# Editing an antibody Fv against an Aha1-like domain

The target was the Activator of Hsp90 ATPase homologue 1/2-like C-terminal domain-containing protein from a Gemmatimonadales bacterium.

Target sequence: MKGPPGVHPTVQAIEKTVELSAPPERVWRALTDPEELAAWFPDHAEVDLRPGGNGSWAWDKHGKFAVRFEIVDPPLHLAWRWSHDPKIPVDVGVTTRVEFTLTPRHDGGTTLRLEETGFTTETHYTQNVSGWDHELRELVGFLARKS

Starting Fv, numbered sequentially along each chain: VH: QVQLQQSGAELVKPGASVKLSCKASGYDITKKFLYWVKQRPGQGLEWIGEILAHDDHKNFNEKFKSKATLTVDKSSSTAYMQLSSLTSEDSAVYYCTRGLRMGYWGQGTLVTVSA VL: DIQMTQSPASLSVSVGETVTITCRASENIRYLLAWYQQKQGKSPQLLVYAADFLEDGVPSRFSGSGSGTQYSLKINSLQSEDFGSYYCQHRLVAPLTFGGGTKLEIK

Here is the predicted structure of the unmutated complex.
């Protein structure tokens, strides 16, 4: 009998896979360097890149969301959790956990797997499914232009 | 909050050069892609090139590579495009636009090349 | 360079009609397709990015769709303020070329 820890039976994990033309080390920089992040992901990024390090993702139109890094294993494995409410610190409210796994391909590119878990409502799950579709498309373009 | 303010209209002679400016406010001009776009009357939009100043990244449409020079001055928060060896084909409105999505546009600068 | 073929070049329609404008890319652009509206004498304004994501403030009667090399902009129940020119643009690799445009005129 299996049940994922911390997941409500009616709300699933987000799982996405995207093929990137850049090698894992280059993709790692796009996921972790605040100046790189600000070019494709939030408008402003703060990153203390270590397990337990704090950060933030901020959009001019949506506010500043608190972030906590959990896994920092360059260049292949990154996890962080974040608040979905700009008024709530990461230690207090409902958070979800985002995990990136980078696998090198033989052609020199990277297969990026994204997983987000911890959703407590279907509405947040559905919003973030759509949000990641668009953000991962932006990442594809960013890396393609920087190559 | 984010604003791109472009310089005023230019009337110039064939063979001259012109330097257009795009002043950014509300963000650090070096941290977002900035693009230039040309529009001639009766023609559509043409992408000229891009600059991401924090790492000296530039790309150009090959058609404009020898025509346009892109720079950014961080201290004045201003991007520049210099157009050289002007001909009547360079008469157009030129826009600057910002961000990976090109969601913020300047008001445009009219350049008229006339003998 | 990736070429963008936009159709139709012009379209004359009545208020309340539904219109569809299409863009074909010469190669797979992986959803990196934007749509812009430009009213006469104004700067372009972003409507849709990443193929089907609406920019903030754009009315829900606008929608984008497509994948690979084929993309569309749909305007349901056209309003009088929707006339003007529409452009697609791919945003995969430089040069970030635009389609030729569609002039939308009220009949």
């Amino acid at each position: 009998m299996k049940g994922p820890p911390g997941v409500h039976p009616t709300v699933q994990a987000i799982e996405k896979t995207v093929e990137l033309s850049a090698p894992p080390e280059r993709v790692w920089r796009a996921l972790t360097d605040p100046e790189e992040l600000a070019a494709w992901f939030p408008d402003h990024a703060e990153v203390d890149l270590r397990p337990g390090g704090n950060g933030s993702w901020a959009w001019d139109k949506h506010g500043k969301f608190a972030v906590r890094f959990e896994i920092v294993d360059p260049p292949l494995h990154l996890a962080w959790r974040w608040s979905h409410d700009p008024k709530i610190p990461v230690d207090v409210g409902v958070t979800t956990r985002v995990e990136f796994t980078l696998t090198p391909r033989h052609d020199g590119g990277t297969t990026l797997r994204l997983e987000e878990t911890g959703f407590t409502t279907e509405t947040h799950y559905t919003q973030n499914v759509s949000g990641w579709d668009h953000e991962l498309r932006e990442l594809v373009g960013f890396l393609a232009r920087k190559s | 909050q984010v604003q791109l303010q472009q310089s005023g209209a230019e009337l110039v002679k064939p063979g001259a050069s012109v330097k257009l400016s795009c002043k950014a406010s509300g963000y650090d001009i070096t941290k977002k892609f900035l693009y230039w776009v040309k529009q001639r009357p009766g023609q559509g939009l043409e992408w000229i090139g891009e600059i991401l100043a924090h790492d000296d990244h530039k790309n150009f449409n090959e058609k404009f590579k020898s025509k346009a020079t892109l720079t950014v001055d961080k201290s004045s928060s201003t991007a520049y495009m210099q157009l050289s060896s002007l001909t009547s084909e360079d008469s157009a409105v030129y826009y600057c636009t910002r961000g990976l999505r090109m969601g913020y546009w300047g008001q445009g600068t009219l350049v008229t090349v006339s003998a | 360079d990736i070429q963008m073929t936009q159709s139709p070049a012009s379209l004359s329609v009545s208020v309340g009609e539904t219109v569809t404008i299409t863009c074909r890319a010469s190669e797979n652009i992986r959803y990196l397709l934007a749509w812009y509206q430009q009213k006469q004498g104004k700067s372009p304004q972003l409507l849709v990015y990443a193929a089907d994501f609406l920019e903030d403030g754009v009315p829900s009667r606008f929608s984008g769709s497509g994948s690979g090399t084929q993309y569309s902009l749909k305007i349901n129940s056209l309003q009088s303020e929707d006339f003007g020119s529409y452009y697609c643009q791919h945003r995969l690799v430089a040069p970030l070329t635009f389609g030729g445009g569609t002039k939308l005129e009220i009949k």

All structures and outcomes here were computed from models of the binding interface, not measured.

## Step 1: VH Met102Asp

VH Met102, in CDR-H3, had no steady contact with the target. The binder with Met102Asp was predicted to match the baseline, so the starting design stayed.

The aspartate lay near the target's Asp43, a like charge. Elsewhere, VH Lys31 gained packing on the target's Ala38, VH Phe33 packed on Arg145, and VH His57 hydrogen-bonded to the Arg145 backbone. VH Leu100 lost its packing on Glu138, as did VL Ala50 on Arg137. These gains and losses may have cancelled.

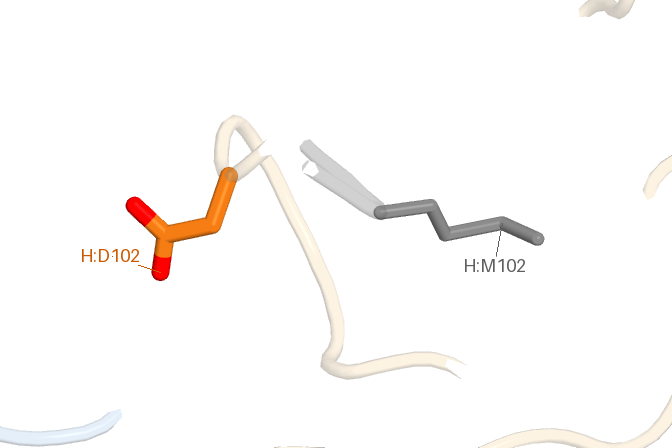
VH Met102Asp, with the old binder laid onto the new pose and no target residue near enough to draw; close-ups show the old side chain in gray, the new in orange and target residues in blue. Here and below, any dashes link polar atoms that lie close in one sampled model; only those that persist from model to model count as bonds in the text.

## Step 2: VH Asp56Asn

VH Asp56, in CDR-H2, also lacked a steady partner. Replacing it with asparagine left predicted binding essentially unchanged, and the edit was not kept.

The asparagine found no partner either. Removing a charge probably mattered little this far from the target.

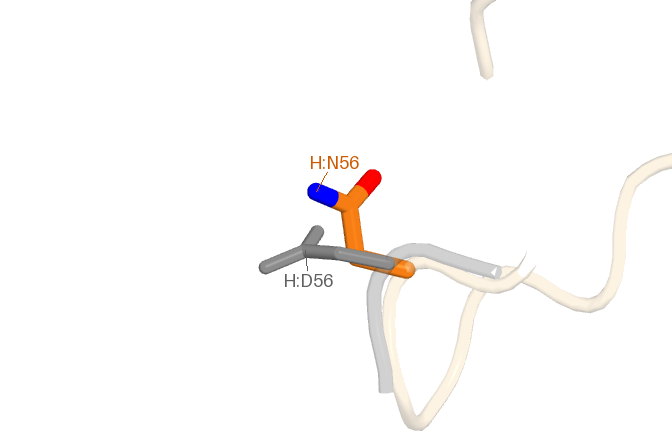
VH Asp56Asn, with no target residue close enough to appear.

## Step 3: VL Leu92Asn

VL Leu92, in CDR-L3, only grazed the target's helical residues Val140, Gly141, Ala144 and Arg145. With Leu92Asn, the binder was predicted to grip the target far worse, and the edit was dropped.

The variant could not be placed on the target with confidence. That patch is largely nonpolar and may have offered an amide few hydrogen bonds, or the leucine may have supported its own loop. Its light contacts alone did not explain so large a loss.

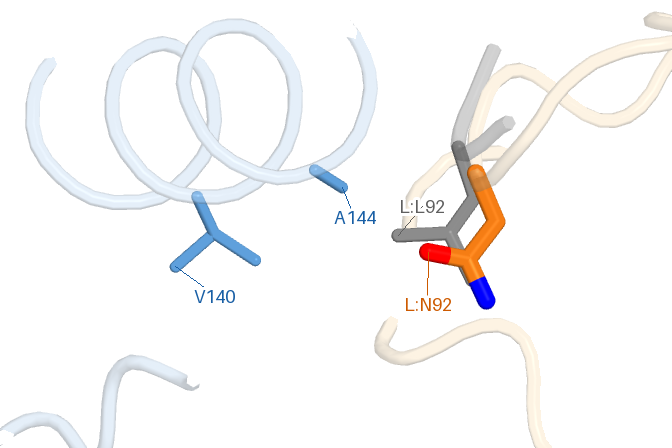
VL Leu92Asn beside the target's Val140 and Ala144.

## Step 4: VH Phe33Leu

VH Phe33, in CDR-H1, packed on the target's Phe142 and Lys146, near the end of the same helix. The binder with Phe33Leu was predicted to underperform the baseline by a wide margin, so phenylalanine stayed.

No reliable binding pose emerged. Leucine is hydrophobic too, but it is smaller and has no flat face, and it probably could not cover both the target's ring and the lysine's hydrocarbon chain.

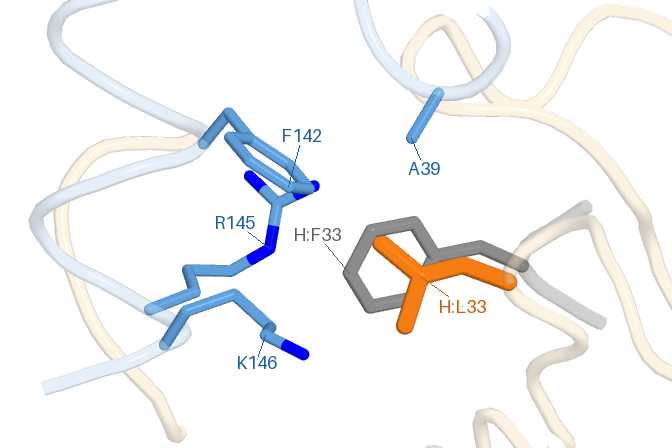
VH Phe33Leu with the target's Ala39, Phe142, Arg145 and Lys146.

## Step 5: VH His54Tyr, VH Leu100Gly and VL Tyr31Phe

VH His54, in CDR-H2, packed on the target's Glu35. VH Leu100, in CDR-H3, packed on Trp40 and Glu138, and VL Tyr31, in CDR-L1, lay against Arg137. Together, the three edits strengthened predicted binding, and this variant became the baseline.

VH Tyr54 packed on both Glu35 and Glu36 and hydrogen-bonded to Glu36. VH Gly100 only brushed Glu138, while VL Phe31 kept the packing on Arg137. The contacts that VH Phe33 and His57 had made with Arg145 in step 1 reappeared. VL Ala50 lost its packing on Arg137, and VL Arg91 lost a backbone hydrogen bond to Arg145.

A tyrosine can rest its ring on glutamate side chains while donating a hydrogen bond to a carboxylate, which plausibly suited this acidic stretch of helix. Glycine may also have made room or freed its loop. The step could not apportion the credit.

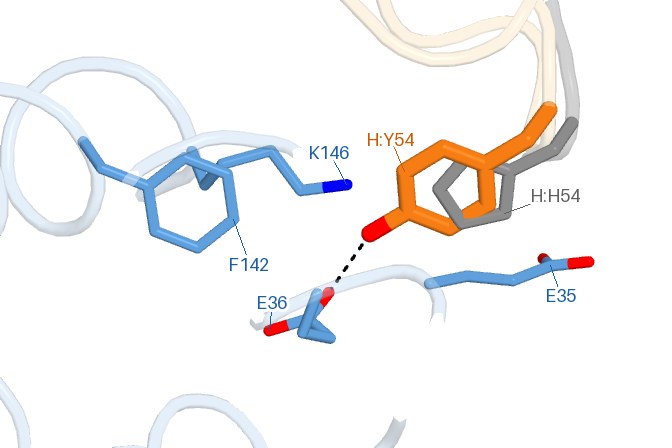
VH His54Tyr among the target's Glu35, Glu36, Phe142 and Lys146.

## Step 6: VH Tyr54Ile

VH Tyr54 now lay across the target's Glu35 and Glu36, with a hydrogen bond to the latter. With Tyr54Ile, the binder's modelled grip was far worse, and the baseline kept its tyrosine.

The complex was too uncertain to read contacts from. Histidine and tyrosine both offer a flat ring and a hydrogen-bond donor. Branched, nonpolar isoleucine offers neither, which likely made it a poor neighbour for two carboxylates.

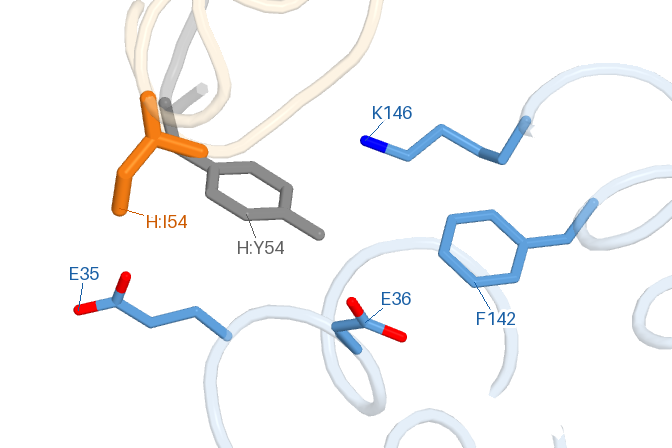
VH Tyr54Ile near the target's Glu35, Glu36, Phe142 and Lys146.

## Step 7: VH Tyr54Glu, VH Tyr104Phe and VL Phe53Met

VH Tyr54 still engaged the target's Glu35 and Glu36. VH Tyr104, in CDR-H3, made glancing contact with Lys61, and VL Phe53, in CDR-L2, packed on Ser130 and His134. The binder with all three edits was predicted to fall far short of the baseline, and none was kept.

It had no dependable pose. A glutamate facing two target glutamates would be expected to repel them, but the loss of the VL ring or the VH Tyr104 hydroxyl could also have contributed.

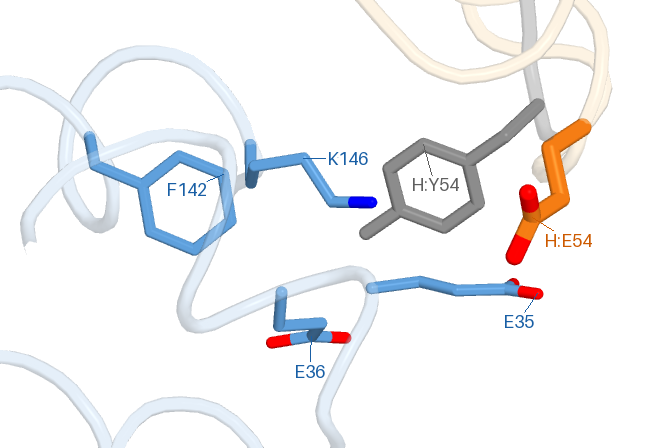
VH Tyr54Glu alongside the target's Glu35, Glu36, Phe142 and Lys146.

## Step 8: VH Met102Asp

The edit from step 1 was made on the current baseline, where VH Met102 lightly touched Lys61 in a target loop. Met102Asp strengthened predicted binding and was carried forward.

The aspartate again sat near the target's Asp43 and formed no salt bridge, so its contacts did not explain the gain. One possibility was that the nearby VH Gly100 had changed how CDR-H3 accommodated it. The same edit had fared differently in two backgrounds, so a neutral result was not the last word on it.

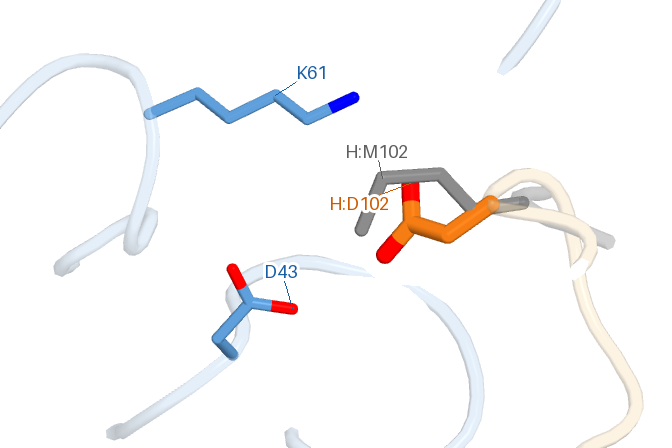
VH Met102Asp with the target's Asp43 and Lys61.

## Step 9: VH Asp55Glu

VH Asp55, in CDR-H2, formed a salt bridge with the target's Lys146 while lying close to the like-charged Glu36. With Asp55Glu, the binder was predicted to hold the target far worse, and aspartate stayed.

The glutamate kept the Lys146 bridge, added one to Arg29 and remained near Glu36. The contacts therefore looked better and did not account for the loss. The longer side chain may have been costlier to fix in place, or may have disturbed the loop next to VH Tyr54.

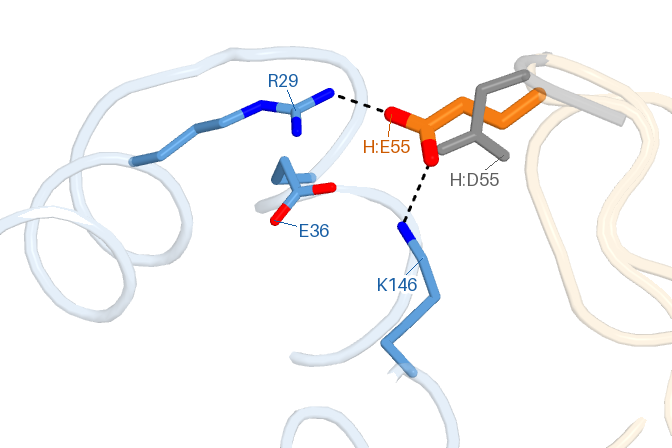
VH Asp55Glu among the target's Arg29, Glu36 and Lys146.

## Step 10: VL Phe31Trp

VL Phe31 packed on the target's Arg137. The binder with Phe31Trp was expected to bind about as well as the baseline, which was retained.

Tryptophan packed on the same arginine and reached nothing new. Aromatic faces pair well with arginine, and the smaller ring apparently already supplied what this site could use.

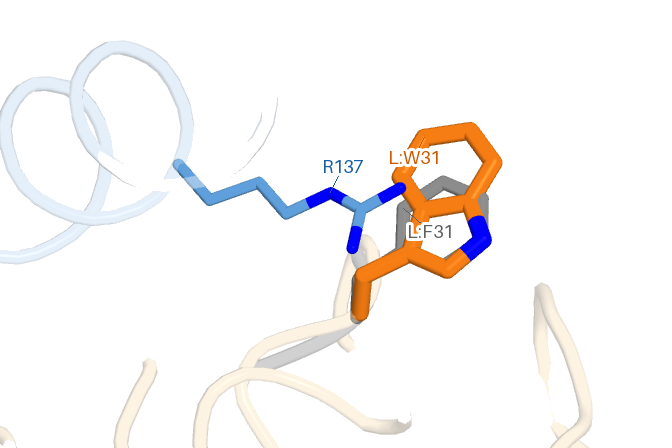
VL Phe31Trp against the target's Arg137.

## Step 11: VL Phe31Tyr

This edit restored the starting residue where VL Phe31 met the target's Arg137. Phe31Tyr left computed binding about where it was, so phenylalanine remained.

Tyrosine made the same packing contact. Three aromatic residues had now served about equally, which suggested that the gain in step 5 came from one or both VH edits.

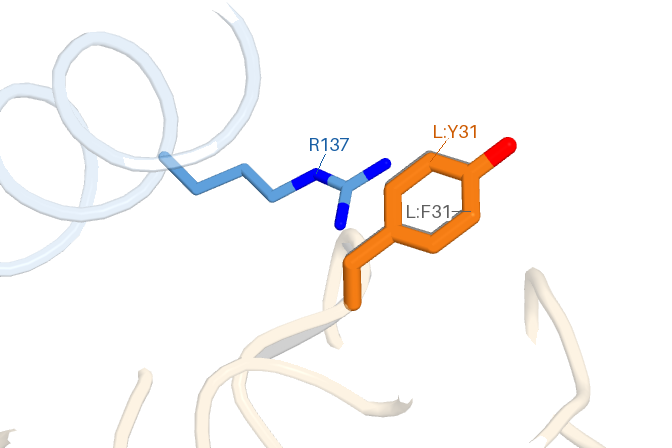
VL Phe31Tyr next to the target's Arg137.

## Step 12: VH Phe33Tyr

VH Phe33 packed on the target's Phe142, Arg145 and Lys146. With Phe33Tyr, the binder's predicted grip was much weaker, and the edit was discarded.

Tyrosine kept only the Arg145 contact. VH Leu52 also lost its packing on Lys146, and VH His57 its hydrogen bond to the Arg145 backbone. The added hydroxyl probably did not fit this snug site and displaced the ring and its neighbours. Together with step 4, this pointed to a need for phenylalanine's particular shape.

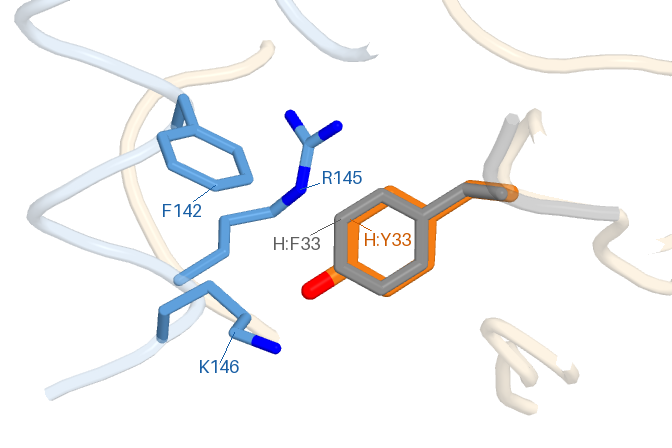
VH Phe33Tyr with the target's Phe142, Arg145 and Lys146.

## Step 13: VH Phe33Tyr, VL Phe31Ile and VL Asp56Ser

VH Phe33 had the same three partners, VL Phe31 rested on the target's Arg137, and VL Asp56, in CDR-L2, formed a salt bridge with Lys61. The binder with these edits was predicted to trail the baseline by a long way, and all three were dropped.

Its position on the target was unresolved. Phe33Tyr alone had already caused a large loss, so the separate costs of removing the VL ring and salt bridge could not be judged.

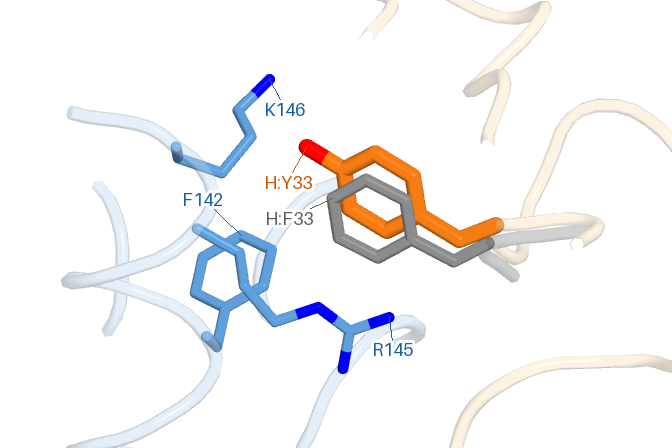
VH Phe33Tyr by the target's Phe142, Arg145 and Lys146, with the variant laid onto the earlier design's pose.

## Step 14: VL Arg91Thr

VL Arg91, in CDR-L3, made only marginal contact with the target's Gly141 and Arg145. Arg91Thr strengthened predicted binding and joined the baseline.

Threonine touched the same residues just as lightly, so no new contact explained the gain. Removing a long, positive side chain near the target's Arg145 may have eased repulsion or crowding.

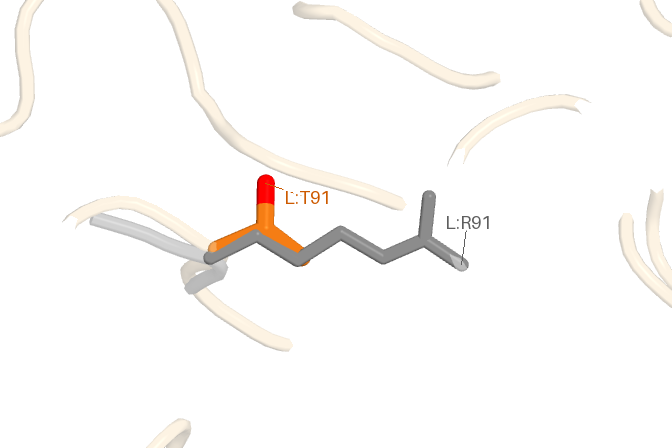
VL Arg91Thr, with no target residue within drawing range.

## Step 15: VH Asp55Glu

The edit from step 9 was repeated with VL Thr91 present. VH Asp55 still bridged to the target's Lys146 and lay near Glu36. With Asp55Glu, the binder was predicted to grip worse, though the drop was smaller than before, and the baseline stood.

Glutamate again bridged to Arg29 and Lys146 while staying close to Glu36. This time VH Lys31 lost its packing on Ala38 and its hydrogen bond to His44. Reaching Arg29 may have shifted the neighbouring loop, and in neither background did the extra salt bridge pay off.

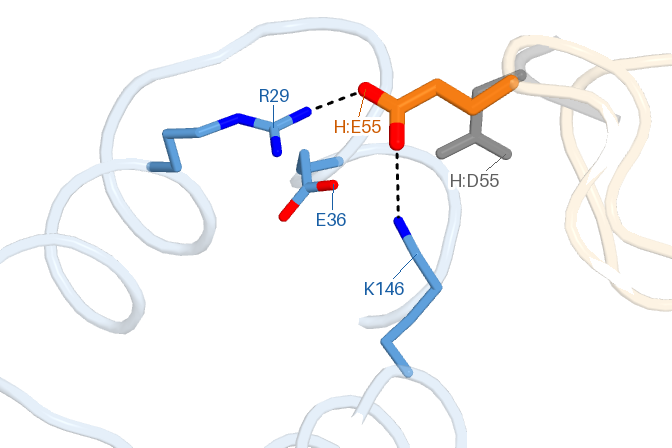
VH Asp55Glu near the target's Arg29, Glu36 and Lys146.

## The resulting design

The best design was the baseline from step 14, carrying VH His54Tyr, Leu100Gly and Met102Asp with VL Tyr31Phe and Arg91Thr. It was predicted to bind far better than the starting Fv, with a confidently modelled interface.

Final sequences: VH: QVQLQQSGAELVKPGASVKLSCKASGYDITKKFLYWVKQRPGQGLEWIGEILAYDDHKNFNEKFKSKATLTVDKSSSTAYMQLSSLTSEDSAVYYCTRGGRDGYWGQGTLVTVSA VL: DIQMTQSPASLSVSVGETVTITCRASENIRFLLAWYQQKQGKSPQLLVYAADFLEDGVPSRFSGSGSGTQYSLKINSLQSEDFGSYYCQHTLVAPLTFGGGTKLEIK

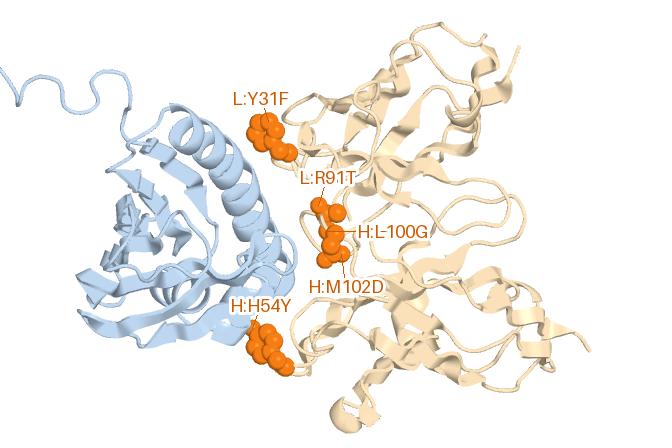
The whole final complex, with the target in pale blue, the binder in pale orange and side chains that differ from the start as orange spheres.

## What the predictions favored against this target

The interface centred on the target's helical stretch from Ser130 to Lys146, together with Glu35 and Glu36. The predictions favored phenylalanine at VH 33, against Phe142, Arg145 and Lys146. At VH 54 they favored a ring able to donate hydrogen bonds, and the final tyrosine bonded to both Glu36 and Lys146. Short, acidic aspartate suited VH 55, opposite Lys146.

On the light chain, phenylalanine, tyrosine and tryptophan all served at VL 31 against Arg137. Nonpolar leucine was preferred to asparagine at VL 92, and small, neutral threonine to arginine at VL 91. In CDR-H3, VH Asp102 helped only after the step 5 edits, and VH Gly100 was never tested alone.

Salt bridges surrounded this core, joining VH Lys32 to the target's Asp43, VH Glu50 to Arg145, VH Arg101 to Glu135, VL Asp52 to Arg137 and VL Asp56 to Lys61. None was probed individually.

The predictions argued against shrinking or hydroxylating VH Phe33, lengthening VH Asp55, and placing isoleucine or, less certainly, glutamate at VH 54. They also cautioned against judging by contacts alone: a residue that scarcely met the target could matter greatly, and an added salt bridge could accompany weaker predicted binding.